# Side-chain swaps in a minibinder against ribonuclease P protein component 3

The target is ribonuclease P protein component 3 from Pyrolobus fumarii.

Target sequence: MCIKPRTRRDAGDLAALAALTNIGGVAVEVNDDDWGFVRRVFEDAGLTVLRRVTIEVRKAGDVPRVASEARKKGYDIVAVLPLSDEAARYAARDERVDLVVVRPGMARLVDSSQAGLHRMGGGAVELQVTPLLSQKQGFRTLMVVSRRAVAYSVPLVVSSCATTMWEFIPPRSIEALLSALGVPENYAKAFTYSHPWSIARRRMRRD

Starting binder sequence: MKLPKKKKLYKLLKKIKKLLLNNPDIFEMSEEEIDSLMKELQKMIDDAEGNDEASDSAIKEFENILDDLEDEVDAAEKK

Predicted structure:
């Protein structure tokens, strides 16, 4: 489950809410100054915490460099927010990239070519429900991408990515929302639980 | 939640439902799927009850959903 606490207080509120759900862990994205505090807050709530970064990339050729840098900095989950179709395609096949974030207007990216690229890289396309619902074309993107991921067998992750407790959508509600949009039950469970876990598990090193 | 914000959310919900029911060729949703979506949106109203910030956020989200649906209908009518 992706969570992007806006403030340290929001981290406390979000940790309490996430702990009430049936999830084992969270991928938290916060600035470097807050990471130590926020990690402790979520760990004290009983959650496994992964450190996440999202990197905007316009040029496909920049993807290897930014992905390598993120891995050297020790982020557990590396997401690319592509500013071009070429960057999205390149990020999908790069094994150092876990998630390719879909923006409004990018629904057509989710096709059989993207599916093949994600099979090479081992990552997934990501829909961030909370940010999408607050954006123009966000609901359309949620509906179209979730249906296309089923149709083209594209690995998809759907999570809240809430910044405050008021934006938080529990995983069961996300699963139910996907089902209401016509996503079959097995895919809705996969997009909400199995795929996020598979990505998280491959990054959880046993030292 | 204050009564005017709750009434606004229910008004938006009704408009969303009406657009989906009246345009099955555009949205490709069954009545059962539309009812399920309304149920999920209703939960968002219920979760926002008693909090002004949550109610404002839900209103913005519902307005965005409605705008997206209206844009899809408008685009289809231009064909």
């Amino acid at each position: 489950m992706c969570i992007k606490p806006r403030t340290r207080r929001d981290a406390g509120d979000l940790a309490a809410l996430a702990a009430l759900t049936n999830i084992g862990g969270v991928a938290v994205e916060v600035n470097d100054d807050d990471w130590g505090f926020v990690r402790r807050v979520f760990e004290d709530a009983g959650l496994t915490v992964l450190r996440r970064v999202t990197i905007e990339v316009r040029k496909a050729g920049d993807v290897p460099r930014v992905a390598s840098e993120a891995r050297k900095k020790g982020y557990d989950i590396v997401a690319v927010l592509p500013l071009s179709d070429e960057a999205a395609r390149y990020a999908a096949r790069d094994e150092r990239v876990d998630l390719v974030v879909v923006r409004p207007g990018m629904a057509r990216l989710v096709d059989s070519s993207q599916a093949g690229l994600h099979r090479m890289g081992g990552g997934a396309v990501e829909l961030q429900v909370t940010p999408l619902l607050s954006q123009k074309q966000g609901f359309r993107t949620l509906m179209v991408v979730s249906r296309r991921a089923v149709a083209y067998s594209v690995p998809l992750v759907v999570s809240s990515c809430a910044t405050t407790m008021w934006e938080f959508i529990p995983p069961r509600s996300i699963e139910a929302l996907l089902s209401a949009l016509g996503v079959p039950e097995n895919y809705a469970k996969a997009f909400t639980y199995s795929h996020p876990w598979s990505i998280a598990r491959r990054r959880m090193r046993r030292d | 939640m204050k009564l005017p914000k709750k009434k606004k959310l229910y008004k938006l919900l009704k408009k969303i439902k009406k657009l989906l029911l009246n345009n099955p060729d555009i949205f490709e949703m069954s009545e059962e799927e539309i009812d399920s979506l309304m149920k999920e949106l209703q939960k968002m109203i219920d979760d926002a009850e008693g909090n002004d910030e949550a109610s404002d956020s839900a209103i913005k989200e519902f307005e965005n959903i409605l705008d997206d649906l209206e844009d899809e209908v408008d685009a289809a009518e231009k064909k």

All structures and binding outcomes here are computed predictions, and none has been checked by experiment.

## Step 1: I65F

The swap I65F, in binder helix 3, is predicted to be severely damaging relative to the starting design, which serves as the first reference. Binder I65 rests against the hydrophobic target residues L133 and F139, whereas the F65 variant cannot be placed reliably on the target. Phenylalanine is also hydrophobic, so the likely problem is the size and shape of its ring.

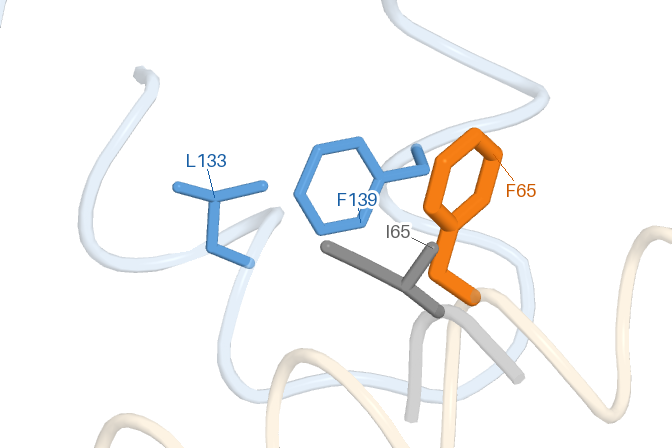
I65F beside target L133 and F139, with the old side chain in gray, the new one in orange and target residues in blue. These views use one predicted model apiece and draw its polar contacts as dashes; the description keeps to bonds found in a majority of the models.

## Step 2: N64R

N64R, one position earlier in the helix, is also predicted to be highly damaging. Binder N64 hydrogen-bonds to the backbone of target L133 and S134, and with arginine no dependable binding arrangement emerges. A long, charged side chain may not fit where the binder runs this close to the target's main chain.

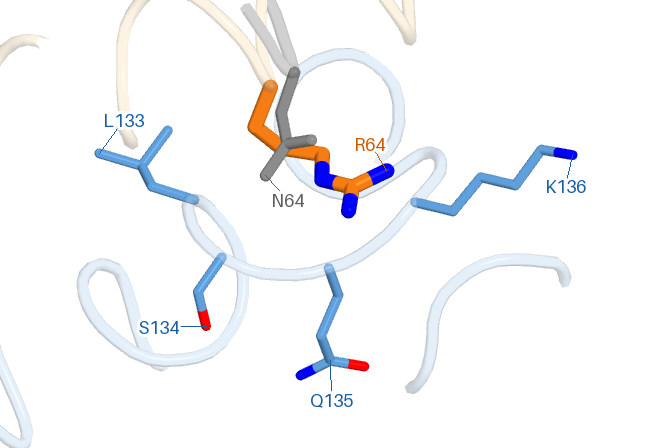
N64R with target L133, S134, Q135 and K136.

## Step 3: E61D/I65S

Together, the helix 3 swaps E61D/I65S are predicted to be strongly damaging. In the reference, both binder residues touch target L133, and I65 also meets target F139. The variant has no well-defined position on the target. Shorter, polar side chains plausibly leave this hydrophobic patch uncovered, although the effects of the two swaps cannot be separated.

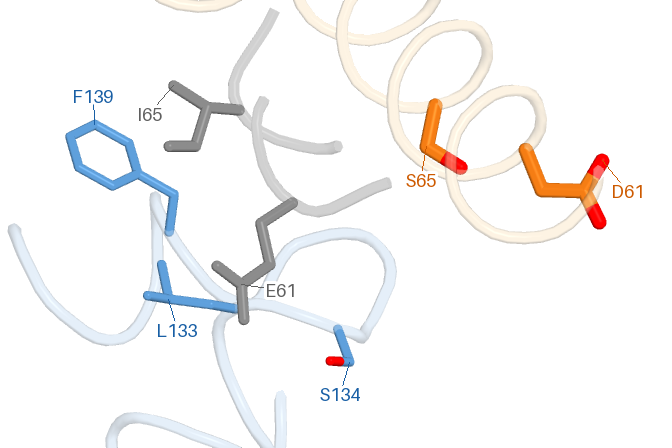
E61D/I65S laid onto the reference pose, with target L133, S134 and F139.

## Step 4: E61D/L69K

The prediction for E61D/L69K, again in helix 3, is severely damaging. Binder E61 normally lies against target L133 and binder L69 against target F139, but the variant yields no trustworthy complex. Placing a charged lysine beside the aromatic ring is a plausible cause. However, E61D is shared with the previous step and could contribute to both results.

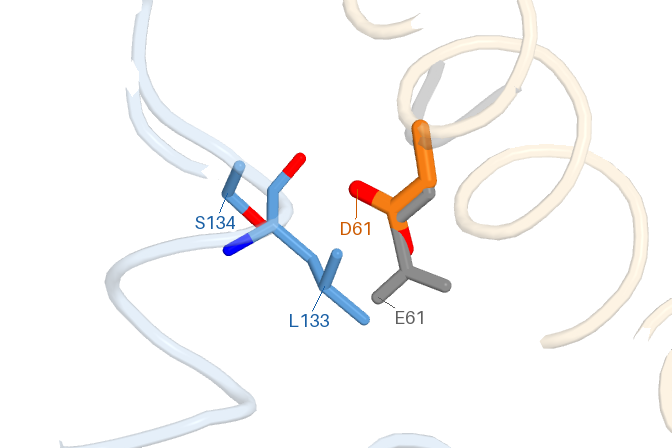
E61D, with the variant laid onto the reference pose, beside target L133 and S134.

## Step 5: F27E

In a binder loop, F27E is predicted to be very damaging. Binder F27 makes a backbone hydrogen bond to target R147, and with glutamate the binder's placement becomes uncertain. That bond does not explain the result, since glutamate has the same backbone. The ring may support the loop's shape, or a negative charge may be unwelcome here.

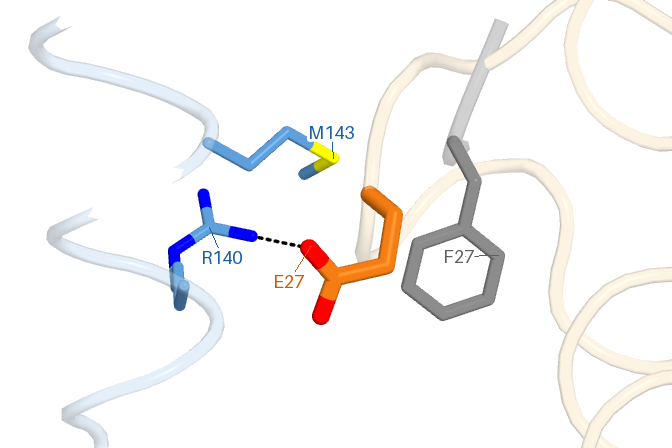
F27E with target R140 and M143.

## Step 6: E53D

E53D, early in helix 3, is predicted to be tolerated, with essentially no change, and the reference stays the same. Binder E53 leans on target W166, while the shorter aspartate only grazes it. Close contact with this ring therefore seems dispensable at position 53, at least when the negative charge is retained.

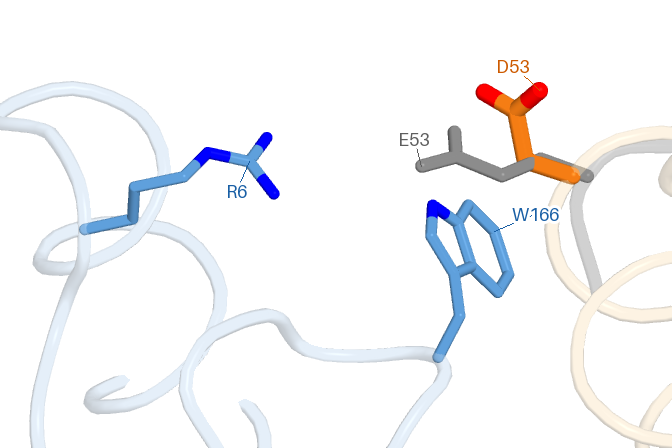
E53D with target R6 and W166.

## Step 7: D68T

Farther along helix 3, D68T is predicted to be severely damaging. Binder D68 hydrogen-bonds to the backbone of target Q137, G138, F139 and R140, and also lies against Q137. A target helix begins here, and the exposed NH groups at the start of a helix are natural partners for a carboxylate. The threonine variant finds no reliable placement, probably because a lone hydroxyl cannot reproduce this cap.

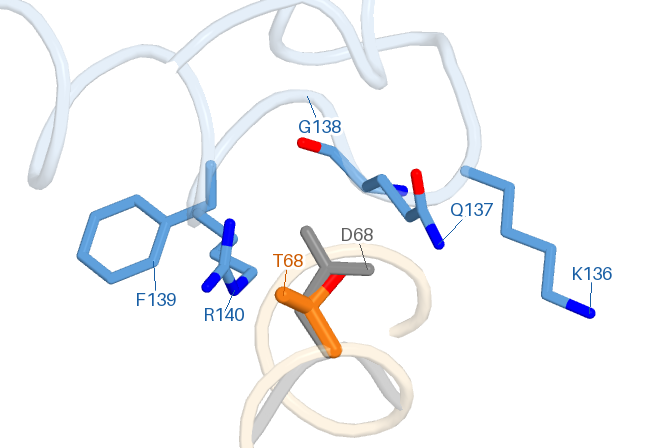
D68T laid onto the reference pose, with target K136, Q137, G138, F139 and R140.

## Step 8: D68N

D68N is likewise predicted to be highly damaging. Asparagine is almost the same shape as aspartate, yet the complex with its bonds to the backbone of target Q137 through R140 is no longer predicted with confidence. The amide removes the charge and turns an acceptor into a donor, which suggests that the site depends on the carboxylate itself.

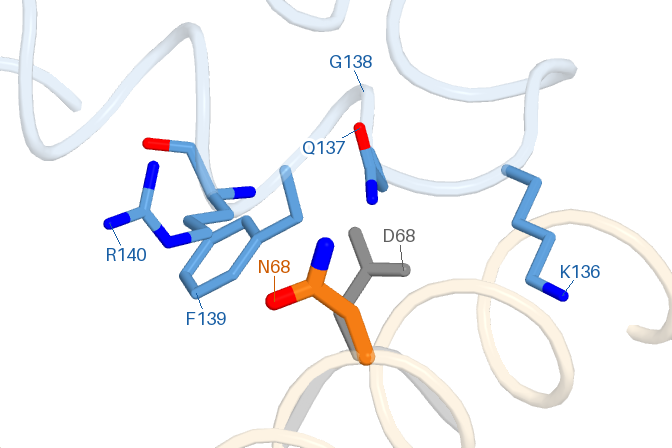
D68N laid onto the reference pose, beside target residues K136 through R140.

## Step 9: S57V

S57V, in helix 3, is predicted to be strongly advantageous, and the variant becomes the reference. Binder S57 has no consistent partner on the target, whereas valine sits against target E167. Elsewhere, binder K43 gains a hydrogen bond to target S173, and binder K60 comes to rest on target S134. The added nonpolar bulk may fill a gap at the interface and help seat the binder.

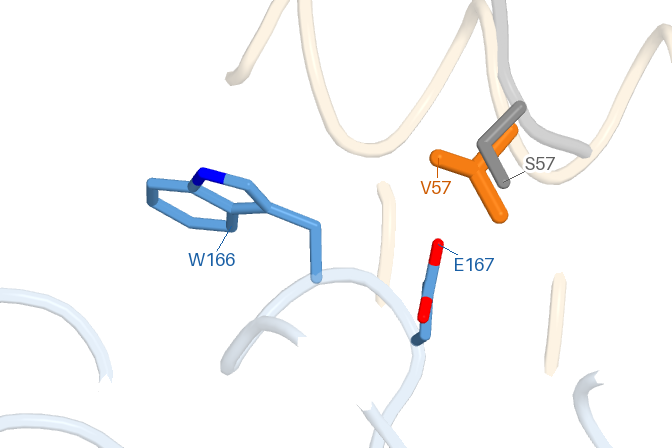
S57V with target W166 and E167.

## Step 10: E53I/E61G

Against the new reference, the helix 3 pair E53I/E61G is predicted to be severely damaging. Binder E53 now both touches and hydrogen-bonds to target W166, while binder E61 covers target L133. The variant cannot be positioned with confidence. Isoleucine's side chain cannot hydrogen-bond, and glycine offers no side chain and tends to destabilize helices, so either swap could be responsible.

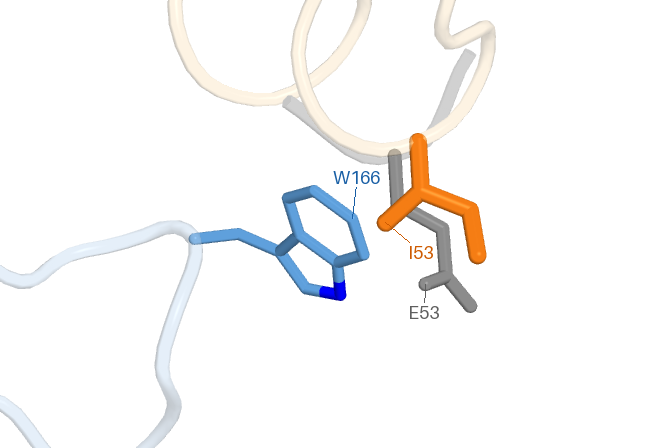
E53I with target W166.

## Step 11: E40H

In binder helix 2, E40H is predicted to be strongly damaging. Glutamate contacts target A176, but histidine lies against target S173 and L177 instead, and the hydrogen bond from binder K43 to target S173 disappears. The ring may suit this stretch of target helix less well than a flexible, acidic side chain, despite finding partners of its own.

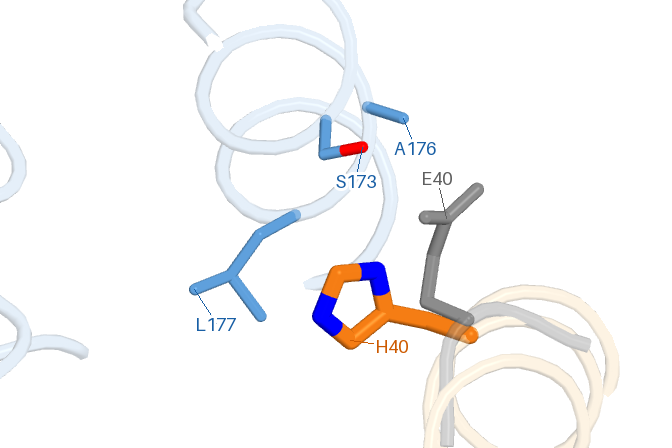
E40H with target S173, A176 and L177.

## Step 12: S36L/N64S

S36L/N64S, spanning helices 2 and 3, is predicted to be tolerated without a clear gain and is not carried forward. Binder L36 meets target A180, just as the serine does. Binder S64 gives up the bonds to the backbone of target L133 and S134, but touches S134 and bonds to the backbone of target Q135. The bond from binder K43 to target S173 is again lost.

Taken with N64R, this suggests that position 64 suits a compact polar residue, although the two swaps here could be offsetting each other.

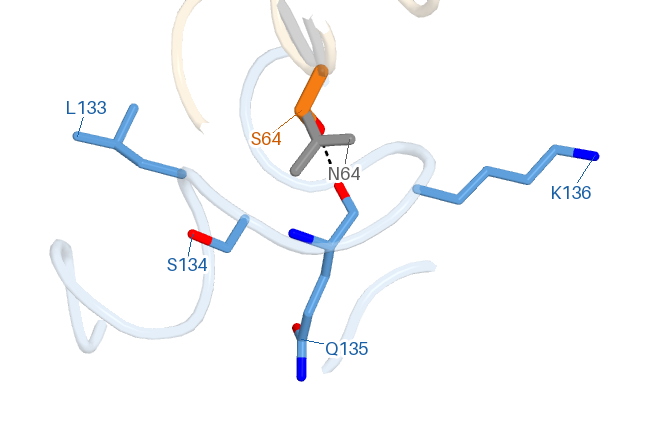
N64S with target L133, S134, Q135 and K136.

## Step 13: E33D/A54G

The combination E33D/A54G is predicted to be advantageous, and both swaps join S57V in the reference. In helix 2, binder residue 33 goes from brushing target A180 and G182 to brushing S179 and A180. In helix 3, binder A54 sits against target W166, which glycine scarcely reaches. These contacts do not explain the gain, and neither swap can be credited alone.

The bond between binder K43 and target S173 disappears here too, so its loss is unlikely to account by itself for the damage from E40H.

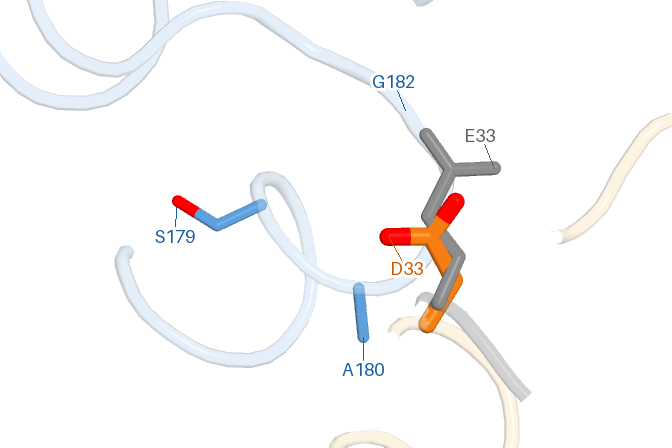
E33D with target S179, A180 and G182.

## Step 14: F27Q/E40H

For F27Q/E40H, the predicted effect is highly damaging. Binder Q27 preserves the loop's backbone hydrogen bond to target R147. Binder residue 40 again trades target A176 for S173 and L177, and binder V57 loses the contact it makes with target W166 in this reference. E40H could account for the result, given its effect alone, so the influence of F27Q remains unresolved.

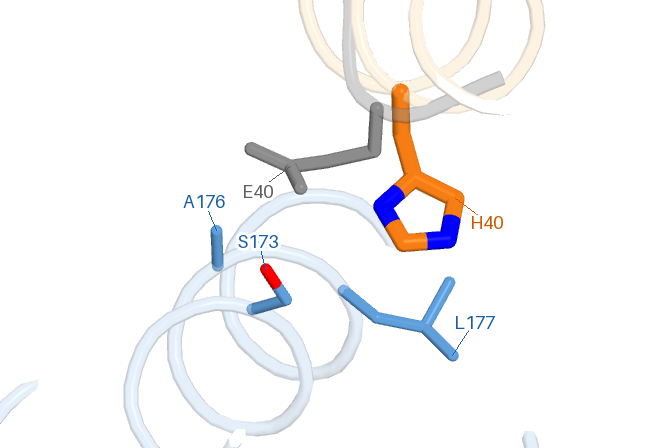
E40H beside target S173, A176 and L177.

## Step 15: I65N

Back in helix 3, I65N is predicted to be severely damaging. Isoleucine's nonpolar contacts with target L133 and F139 give way to a complex too uncertain to interpret. Asparagine is probably too polar for this patch. Together with I65F, and in keeping with the pair containing I65S, this points to a need for both hydrophobicity and a close steric fit.

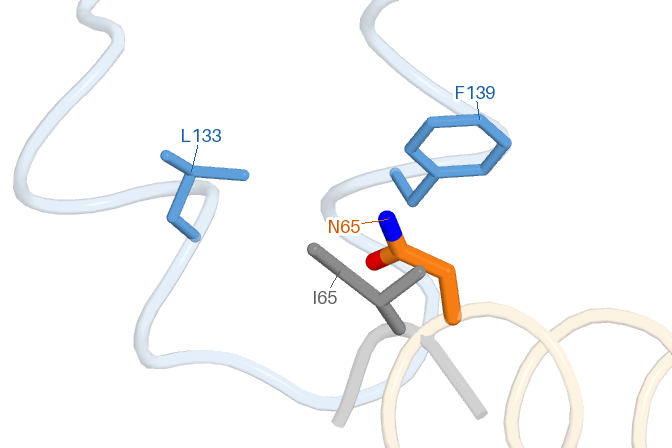
I65N with target L133 and F139.

## Step 16: E61W

E61W, in helix 3, is predicted to be advantageous and is added to the reference. Where glutamate touches only target L133, tryptophan spreads across target T130, L133, E167 and I169 and hydrogen-bonds to target S134. The indole offers a broad nonpolar face and an NH donor, which appear well matched to this partly polar surface.

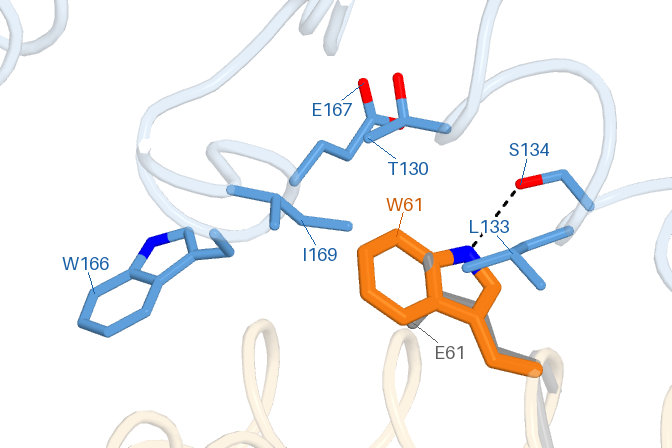
E61W with target T130, L133, S134, W166, E167 and I169.

## Step 17: D68S

The helix 3 swap D68S is predicted to be damaging and is not kept. In the reference, binder D68 bonds to the backbone of target Q137 through R140 and rests against Q137 and R140. Serine bonds instead to the backbone of target K136, apparently leaving the target helix uncapped. The penalty is smaller than for D68T or D68N, but the reference has changed since those steps, so serine is not necessarily the better substitute.

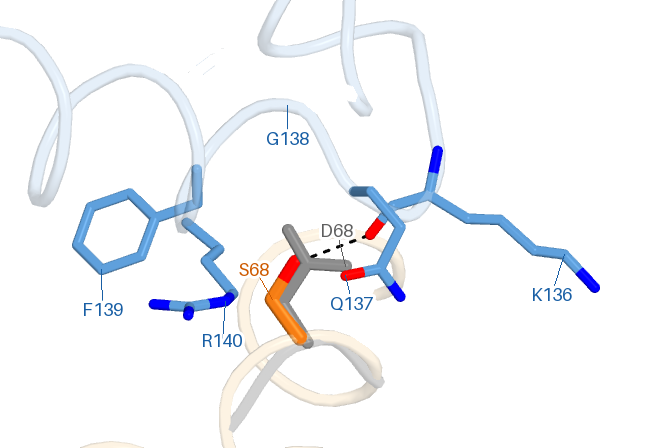
D68S with target K136, Q137, G138, F139 and R140.

## The design with E33D/A54G/S57V/E61W

The best design overall carries E33D/A54G/S57V/E61W. This combination is predicted to be strongly advantageous over the starting design, and its interface is modelled with confidence.

Final binder sequence: MKLPKKKKLYKLLKKIKKLLLNNPDIFEMSEEDIDSLMKELQKMIDDAEGNDEGSDVAIKWFENILDDLEDEVDAAEKK

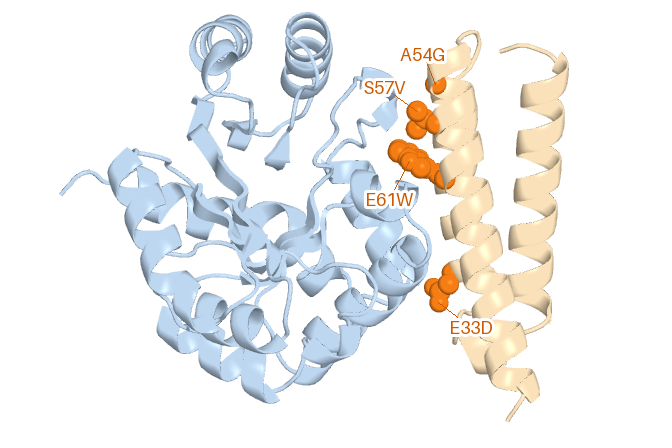
The whole final complex, with the target in pale blue, the binder in pale orange and the side chains that differ from the start as orange spheres.

The predictions favor a binder that engages this target mainly through helix 3. They call for aspartate at binder position 68, to cap the target backbone from Q137 to R140, and isoleucine at 65, against target L133 and F139. Leucine at 69 adds contact with F139, although it is varied only in a pair. Modelled binding improves with valine at 57, near target W166 and E167, and with tryptophan at 61, reaching from target T130 and L133 to I169. Position 64 appears to suit a small polar side chain that can bond to the target backbone.

Around this core, the favored design keeps binder F27 in the loop and binder E40 against target A176, and includes E33D/A54G as a pair. Binder E28, E53 and E72 form salt bridges with target R147, R6 and R140, respectively, though their individual value is not established. The predictions argue against a neutral residue at binder position 68, an aromatic or polar one at 65, arginine at 64, histidine at 40 and glutamate at 27. On the weaker evidence of paired swaps, they also discourage shortening residue 61 or placing lysine at 69 or isoleucine at 53.